# Fitting a minibinder to a DUF4145 domain-containing protein

The helical surface of this archaeal DUF4145 domain-containing protein poses a problem of mixed chemistry. Leucines and isoleucines lie among amides and charged groups, so a binder must cover nonpolar carbon while leaving polar atoms a partner or access to water. All structures and outcomes described here are computed predictions, unverified by measurement.

The target sequence is: MISEREKVQIFLMEIQDIDDQINKQEHMRALRGMRALIEGLCKEICRINGFKIPENPKIPNLSGTLISNKIIDGHMKSWFDAFYSIANEAAHNVDSGNIIDPRPEMRNGVFNTTIEIGNLLILQLITKI

The 77-residue minibinder starts as: PLTLAEFIRRNRFSPRYQLRDLLKVVEAYRSGELSFDGSSPEEQVREIARVFSEEIPGYVIEDDVLEAALRLLREEQ

Predicted complex (target, then binder):
């Protein structure tokens, strides 16, 4: 089994991969990576704290569990929901051939905020090791 | 082996990813790629943080990052 420290190193590697994708302007791959990172971090926080993982373990339900257990506040919950909507809309648009690309400044804001949330969730995870 | 300052200058470190950067330096120290005085994880982490602030303008490792790194390093003991 993978140790708790090894899991943290895997999450840090995922952040590095996302940063590389952003630098290569692979924005859709970066968004998918961020969604996976946030979902994985939320699940691991639930596991290590003994919280019940929702049957449909997507960001809105996972963050619901985290807010109910005081791991995140309502401001962060709102950001998770907004990020999930943006990431799903972008994925839908790529699949359907639609081209909706937010302005670079807005896209960078989403990326930077999501990475900071990822960093904060990693710090939360480490408090239980 | 490199010094801390040489290692930090050679890498593209960013204050956005402080925990990743700090742990990367610790791993380089443990592998023998760099050398510096530090008898305990706490002394190592503090010395690394000090040299980051000296070599990269505006790079100040936050206290919660330092604590998290120490928790990870102590978990190995």

Each step alters the parent sequence, meaning the best design so far. Target residues are always marked as such, and all others belong to the binder.

## Contacts from helices 2 and 4

Leu19, in helix 2, rests against target Leu12. Is p.Leu19Tyr deleterious to binding? Yes, strongly so in the prediction, and leucine stays. The variant has no reliable placement on the target, so its contacts are unknown, but a rigid aromatic ring may be too bulky here.

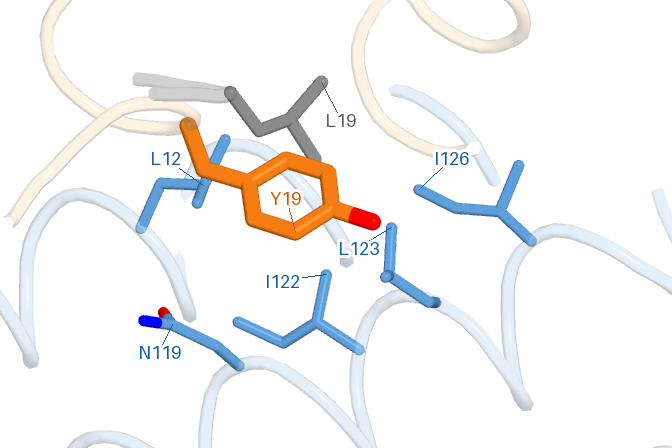
Substitution p.Leu19Tyr is overlaid on the parent pose, with the old side chain gray, the new one orange, and target Leu12, Asn119 and Leu123 blue. Throughout, dashed lines are the polar contacts of just the one model drawn; some don't hold up in repeat predictions, and the text doesn't count them.

Glu76, in helix 4, forms a salt bridge with target Arg5. What is the expected binding outcome of p.Glu76Ala? Probably diminished binding, so glutamate is retained. No dependable complex emerges, but alanine cannot pair with a positive charge, which plausibly accounts for the loss.

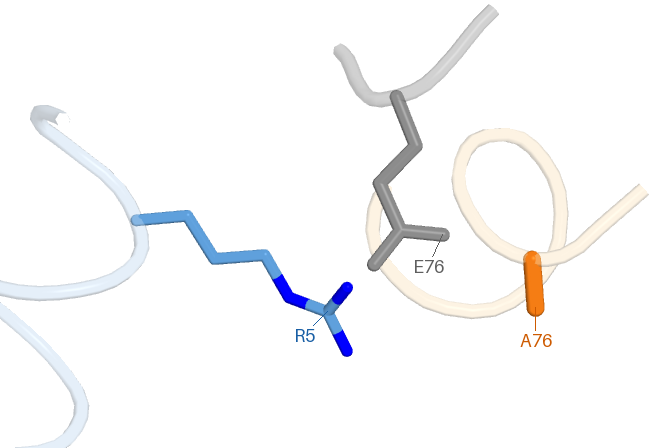
Substitution p.Glu76Ala is overlaid on the parent pose beside target Arg5.

Also in helix 4, Asp64 touches target Leu123, and Leu72 touches target Ile126. With p.Asp64Glu and p.Leu72Phe, is binding tightened or loosened? Greatly loosened, by the look of the model, and neither is kept. The binder's position becomes uncertain. Both side chains grow, and either could disturb the fit.

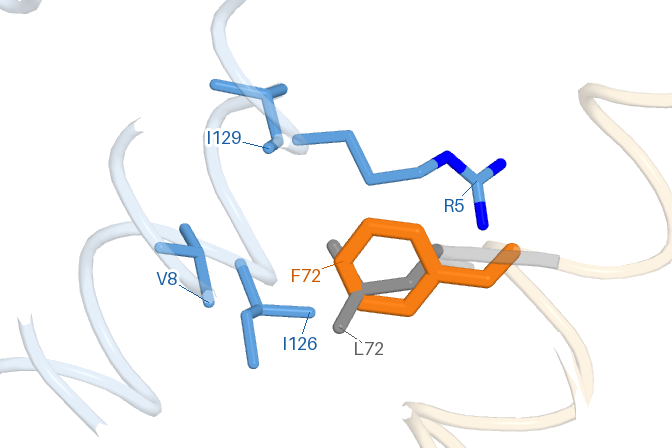
Substitution p.Leu72Phe is shown with target Arg5, Val8, Ile126 and Ile129.

Leu19 still lies against target Leu12. Is p.Leu19Phe an upgrade over the parent sequence for binding? No, it is a large predicted downgrade and is discarded. Again there is no trustworthy pose. Phenylalanine lacks tyrosine's hydroxyl, so their shared ring is the likely difficulty.

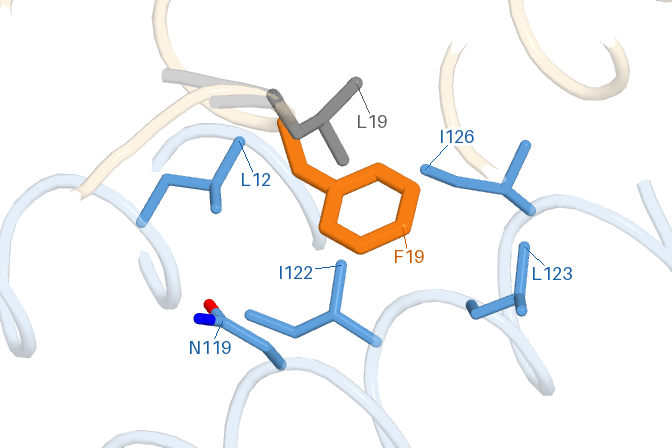
Substitution p.Leu19Phe is shown with target Leu12, Ile122 and Leu123.

## The loop and position 64

Tyr17, in the loop, contacts target Ile15, Asp19 and Ile115, and hydrogen-bonds to that aspartate. Is complex formation favoured or disfavoured by p.Tyr17Leu? Favoured, the prediction says, and Leu17 joins the parent sequence. Leucine lies against target Ile15, Gln16 and Asp19. A smaller aliphatic group may settle onto this helix well enough to outweigh the lost hydrogen bond.

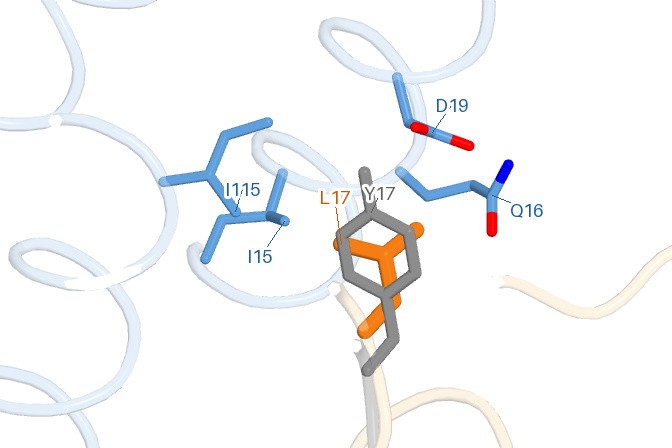
Substitution p.Tyr17Leu is shown with target Ile15, Gln16, Asp19 and Ile115.

Asp64 places a charge beside nonpolar target Leu123. Is p.Asp64Leu deleterious to binding? Yes, it is predicted to be severely deleterious, and aspartate remains. Leucine reaches target Leu120 as well as Leu123, while elsewhere the binder's Arg30 comes close to target Arg5. That repulsion may contribute, but the local contacts do not explain the loss.

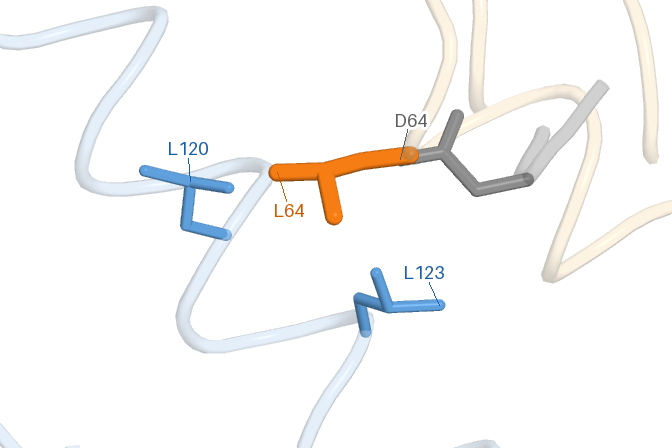
Substitution p.Asp64Leu is shown with target Leu120 and Leu123.

## The patch around target Leu12 and Ile129

Leu23, in helix 2, only grazes target Gln9 and Leu12. What is the expected binding outcome of p.Leu23Trp? Probably improved binding, and the substitution is carried forward. Tryptophan spreads across target Arg5, Val8, Gln9, Leu12, Ile126 and Ile129, and hydrogen-bonds to target Gln9. Its broad indole probably fills space that leucine leaves open, bridging both ends of the target chain. Meanwhile Leu19 shifts from target Leu12 to target Ile122, Leu123 and Ile126, and the binder's Ala68 and Arg71 lose their packing against target Ile126.

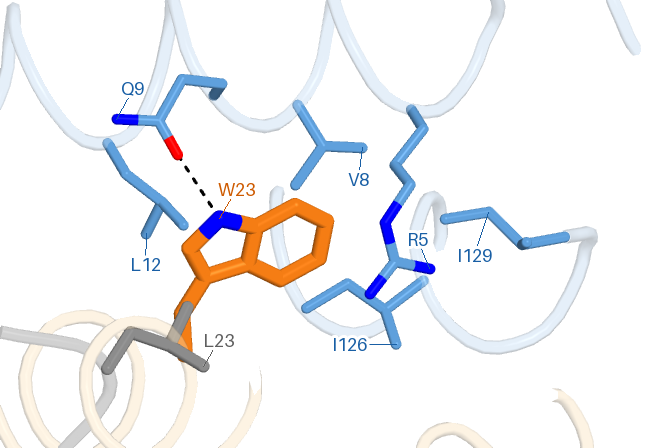
Substitution p.Leu23Trp is shown with target Val8, Gln9, Leu12 and Ile126.

Leu19 now sits on target Ile122, Leu123 and Ile126, while Glu75 in helix 4 pairs with target Arg5 and touches target Ile129. With p.Leu19Val and p.Glu75Ile, is binding tightened or loosened? Tightened, according to the model, and both enter the parent sequence. Val19 meets target Leu12, Asn119 and Leu123. Ile75 gives up the salt bridge but stays against target Ile129. Compact valine may ease crowding, and isoleucine may better suit its nonpolar neighbour, but neither can be credited alone.

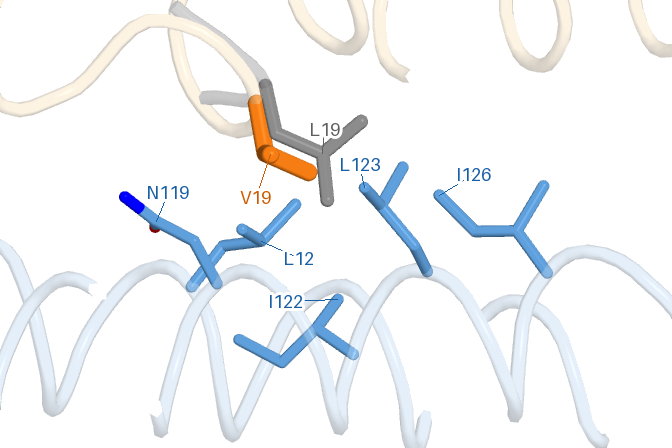
Substitution p.Leu19Val is shown with target Leu12, Asn119 and Leu123.

Lys24, in helix 2, scarcely reaches target Gln16, whereas Leu72 lies against target Ile126 and Ile129. Is p.Lys24Tyr with p.Leu72Arg an upgrade for binding? No, the pair is a steep computed downgrade and is dropped. No reliable arrangement is found. Placing a charge against two isoleucines could be costly, although the tyrosine may share the blame.

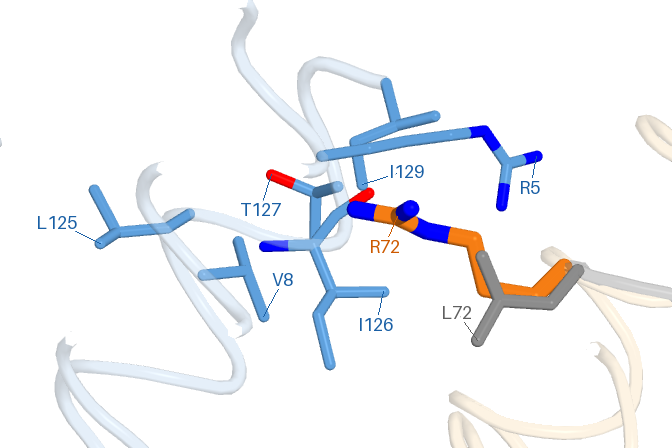
Substitution p.Leu72Arg is overlaid on the parent pose near target Arg5, Ile126 and Ile129.

Leu72 therefore still covers target Ile126 and Ile129. Is complex formation favoured or disfavoured by p.Leu72Lys alone? Disfavoured in the prediction, so leucine stays. Lysine touches target Ile126 and hydrogen-bonds to the backbone of both isoleucines, but Arg71 loses its bonds to the backbone of target Ile126 and Thr127. Val19 also moves from target Leu12 to target Ile122. The new bonds apparently fail to repay the displaced ones and the reduced nonpolar contact.

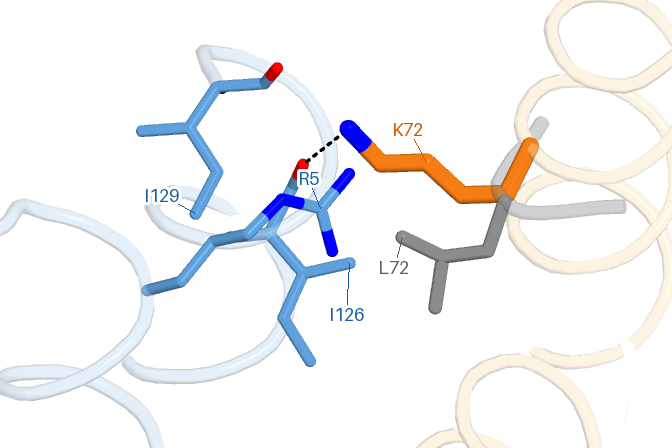
Substitution p.Leu72Lys is shown with target Arg5, Ile126 and Ile129.

Trp23 covers target Arg5, Val8, Leu12, Ile126 and Ile129, and hydrogen-bonds to target Gln9. Is p.Trp23Gln deleterious to binding? Yes, the predicted loss is large, and tryptophan is retained. Glutamine contacts only target Gln9 and Leu12, and the salt bridge from Glu27 to target Arg5 disappears. A small amide probably cannot replace the indole's broad surface.

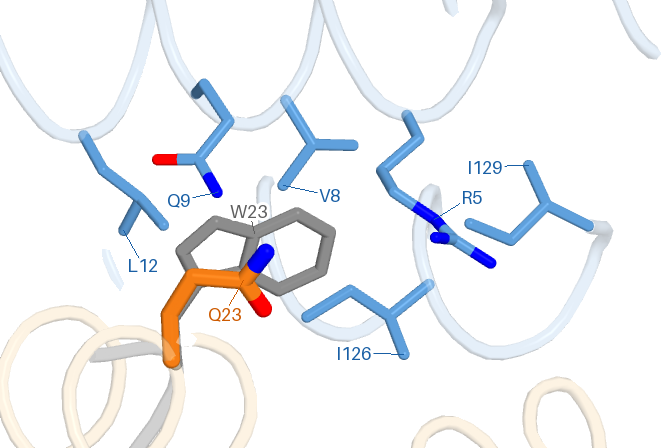
Substitution p.Trp23Gln is shown with target Arg5, Gln9, Leu12 and Ile126.

## The loop beside target Asn119

Arg16 forms a salt bridge with target Asp19, hydrogen-bonds to target Asn112 and leans on target Ile115, while its backbone bonds to target Asn119. Ile75 touches target Ile129. What is the expected binding outcome of p.Arg16Gln with p.Ile75Leu? Probably unchanged binding, so the parent sequence stands. Gln16 preserves both hydrogen bonds, and Leu75 still meets target Ile129. The salt bridge looks dispensable, though the two substitutions could offset each other.

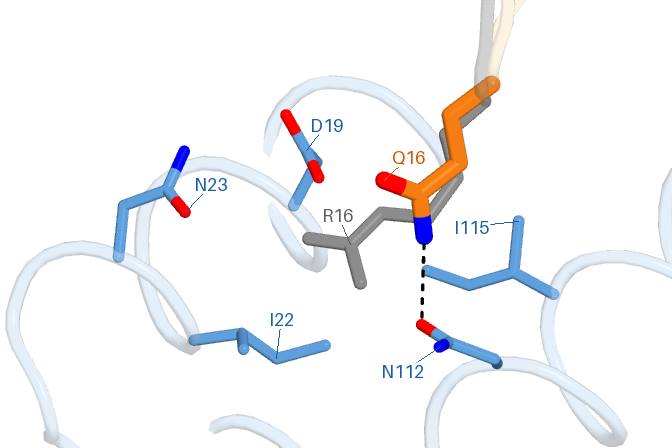
Substitution p.Arg16Gln is shown with target Asp19, Asn112 and Ile115.

Arg16 thus keeps its side-chain contacts with target Asp19, Asn112 and Ile115. With p.Arg16His, is binding tightened or loosened? Seemingly neither in the model, and arginine stays. Histidine touches and hydrogen-bonds to target Asp19, and the backbone bond to target Asn119 persists. Arginine's long reach appears unnecessary.

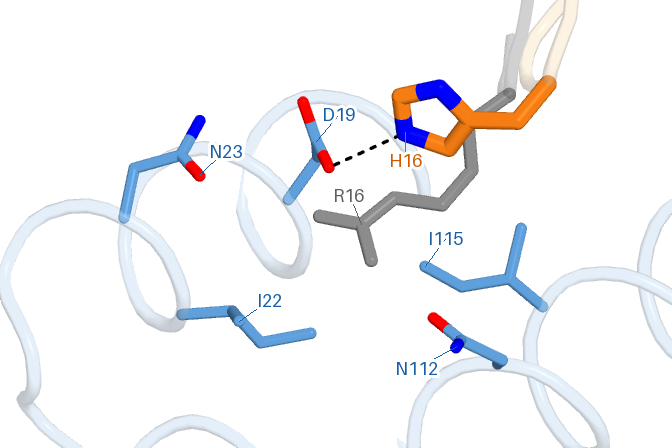
Substitution p.Arg16His is shown with target Asp19, Asn112 and Ile115.

The bonds from Arg16 to target Asp19 and Asn112 require a polar side chain. Is p.Arg16Leu an upgrade for binding? No, it is a predicted sideways move and is not adopted. Leucine rests on target Asn112, Ile115 and Glu116, and the binder's Ala68 regains contact with target Ile126. The backbone bond to target Asn119 survives every replacement tried here, which may explain this position's tolerance.

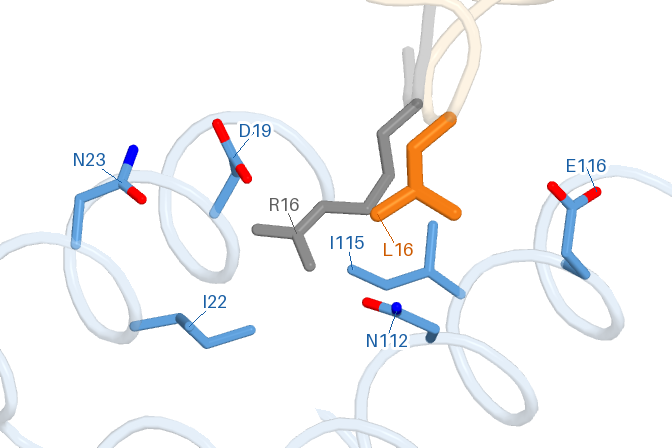
Substitution p.Arg16Leu is shown with target Asn112, Ile115 and Glu116.

## The surface around target Leu123 and Ile126

Ala68, in helix 4, just brushes target Leu123 and Ile126. Is complex formation favoured or disfavoured by p.Ala68Gly? Heavily disfavoured, as computed, and alanine remains. There is no dependable pose to inspect. Glycine removes a methyl group and makes the backbone more flexible, so it may destabilise the helix that presents the neighbouring contacts.

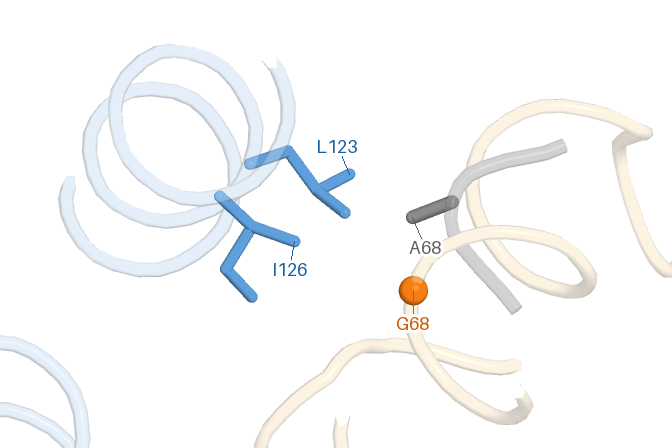
Substitution p.Ala68Gly is shown with target Leu123 and Ile126.

Asp64 sits against target Leu123. Is p.Asp64Gln deleterious to binding? No, it is predicted to be neutral, and the parent sequence is unchanged. Glutamine only skims target Leu120 and Leu123, while the binder's Glu62 approaches the like-charged target Glu116. Neither a negative charge nor close packing seems essential at position 64.

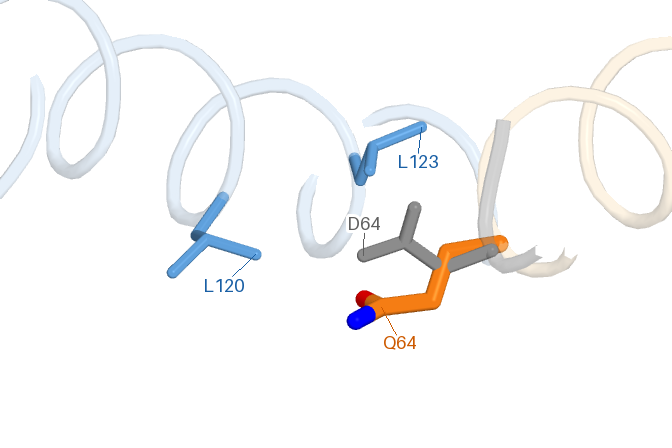
Substitution p.Asp64Gln is shown with target Leu120 and Leu123.

Trp23 spans target Arg5, Val8, Leu12, Ile126 and Ile129 and bonds to target Gln9, while Leu72 shares the two isoleucines. What is the expected binding outcome of p.Trp23Tyr with p.Leu72Ile? Probably much diminished binding, and neither is kept. Tyr23 contacts target Val8, Gln9, Leu12 and Ile126 without the hydrogen bond, and Ile72 meets only target Ile126. Arg71 also loses its bonds to the backbone of target Ile126 and Ile129. Reduced coverage of the target's chain end may be responsible, through either substitution or both.

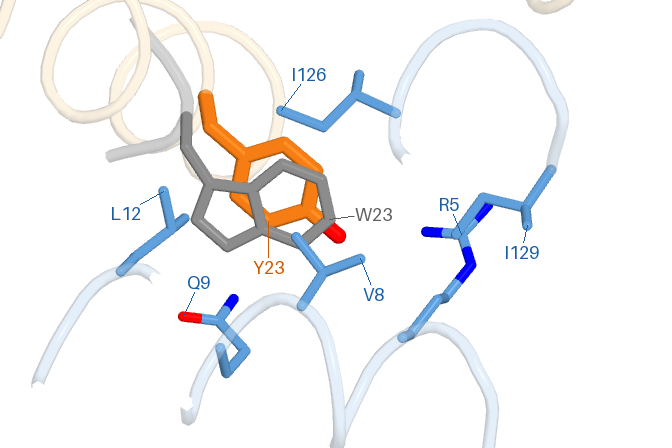
Substitution p.Trp23Tyr is shown with target Val8, Gln9, Leu12, Ile126 and Ile129.

Asp64 offers target Leu123 a short, polar side chain. With p.Asp64Trp, is binding tightened or loosened? Loosened considerably, by the look of the prediction, so aspartate stays. Tryptophan lies across target Asn119, Leu120 and Leu123, but Val19 leaves target Leu12, and Arg71 loses its bonds to the backbone of target Ile126 and Ile129. As with leucine here, added nonpolar contact may draw the binder out of a better overall alignment.

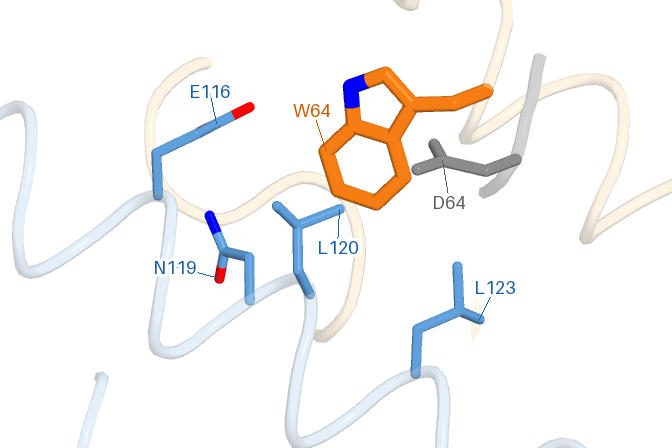
Substitution p.Asp64Trp is shown with target Glu116, Asn119, Leu120 and Leu123.

## The whole interface

The best design carries p.Tyr17Leu, p.Leu19Val, p.Leu23Trp and p.Glu75Ile. It is predicted to bind far better than the starting design, and its interface is modelled with confidence.

Its sequence is: PLTLAEFIRRNRFSPRLQVRDLWKVVEAYRSGELSFDGSSPEEQVREIARVFSEEIPGYVIEDDVLEAALRLLRIEQ

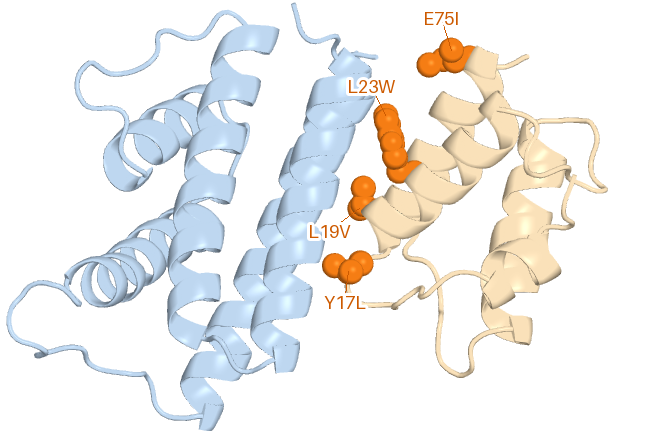
The final complex shows the target in pale blue and the binder in pale orange, with side chains that differ from the start as orange spheres.

The predictions favour a nonpolar centre built around tryptophan at binder position 23, covering target Val8, Leu12, Ile126 and Ile129 and bonding to target Gln9. Around it they favour aliphatic side chains: leucine at 17 and 72, and valine at 19 together with isoleucine at 75. Polar contacts border this centre, with Glu27 and Glu76 pairing with target Arg5, and Arg71 bonding to the backbone at the target's chain end. Position 16 accepts varied side chains while its backbone holds target Asn119, and position 64 does best with aspartate or glutamine.

The same predictions argue against aromatic rings at 19, glutamine at 23, large nonpolar groups at 64, glycine at 68, a positive charge at 72 and removal of the acid at 76. On this surface, a new contact has to be weighed against the contacts it displaces elsewhere.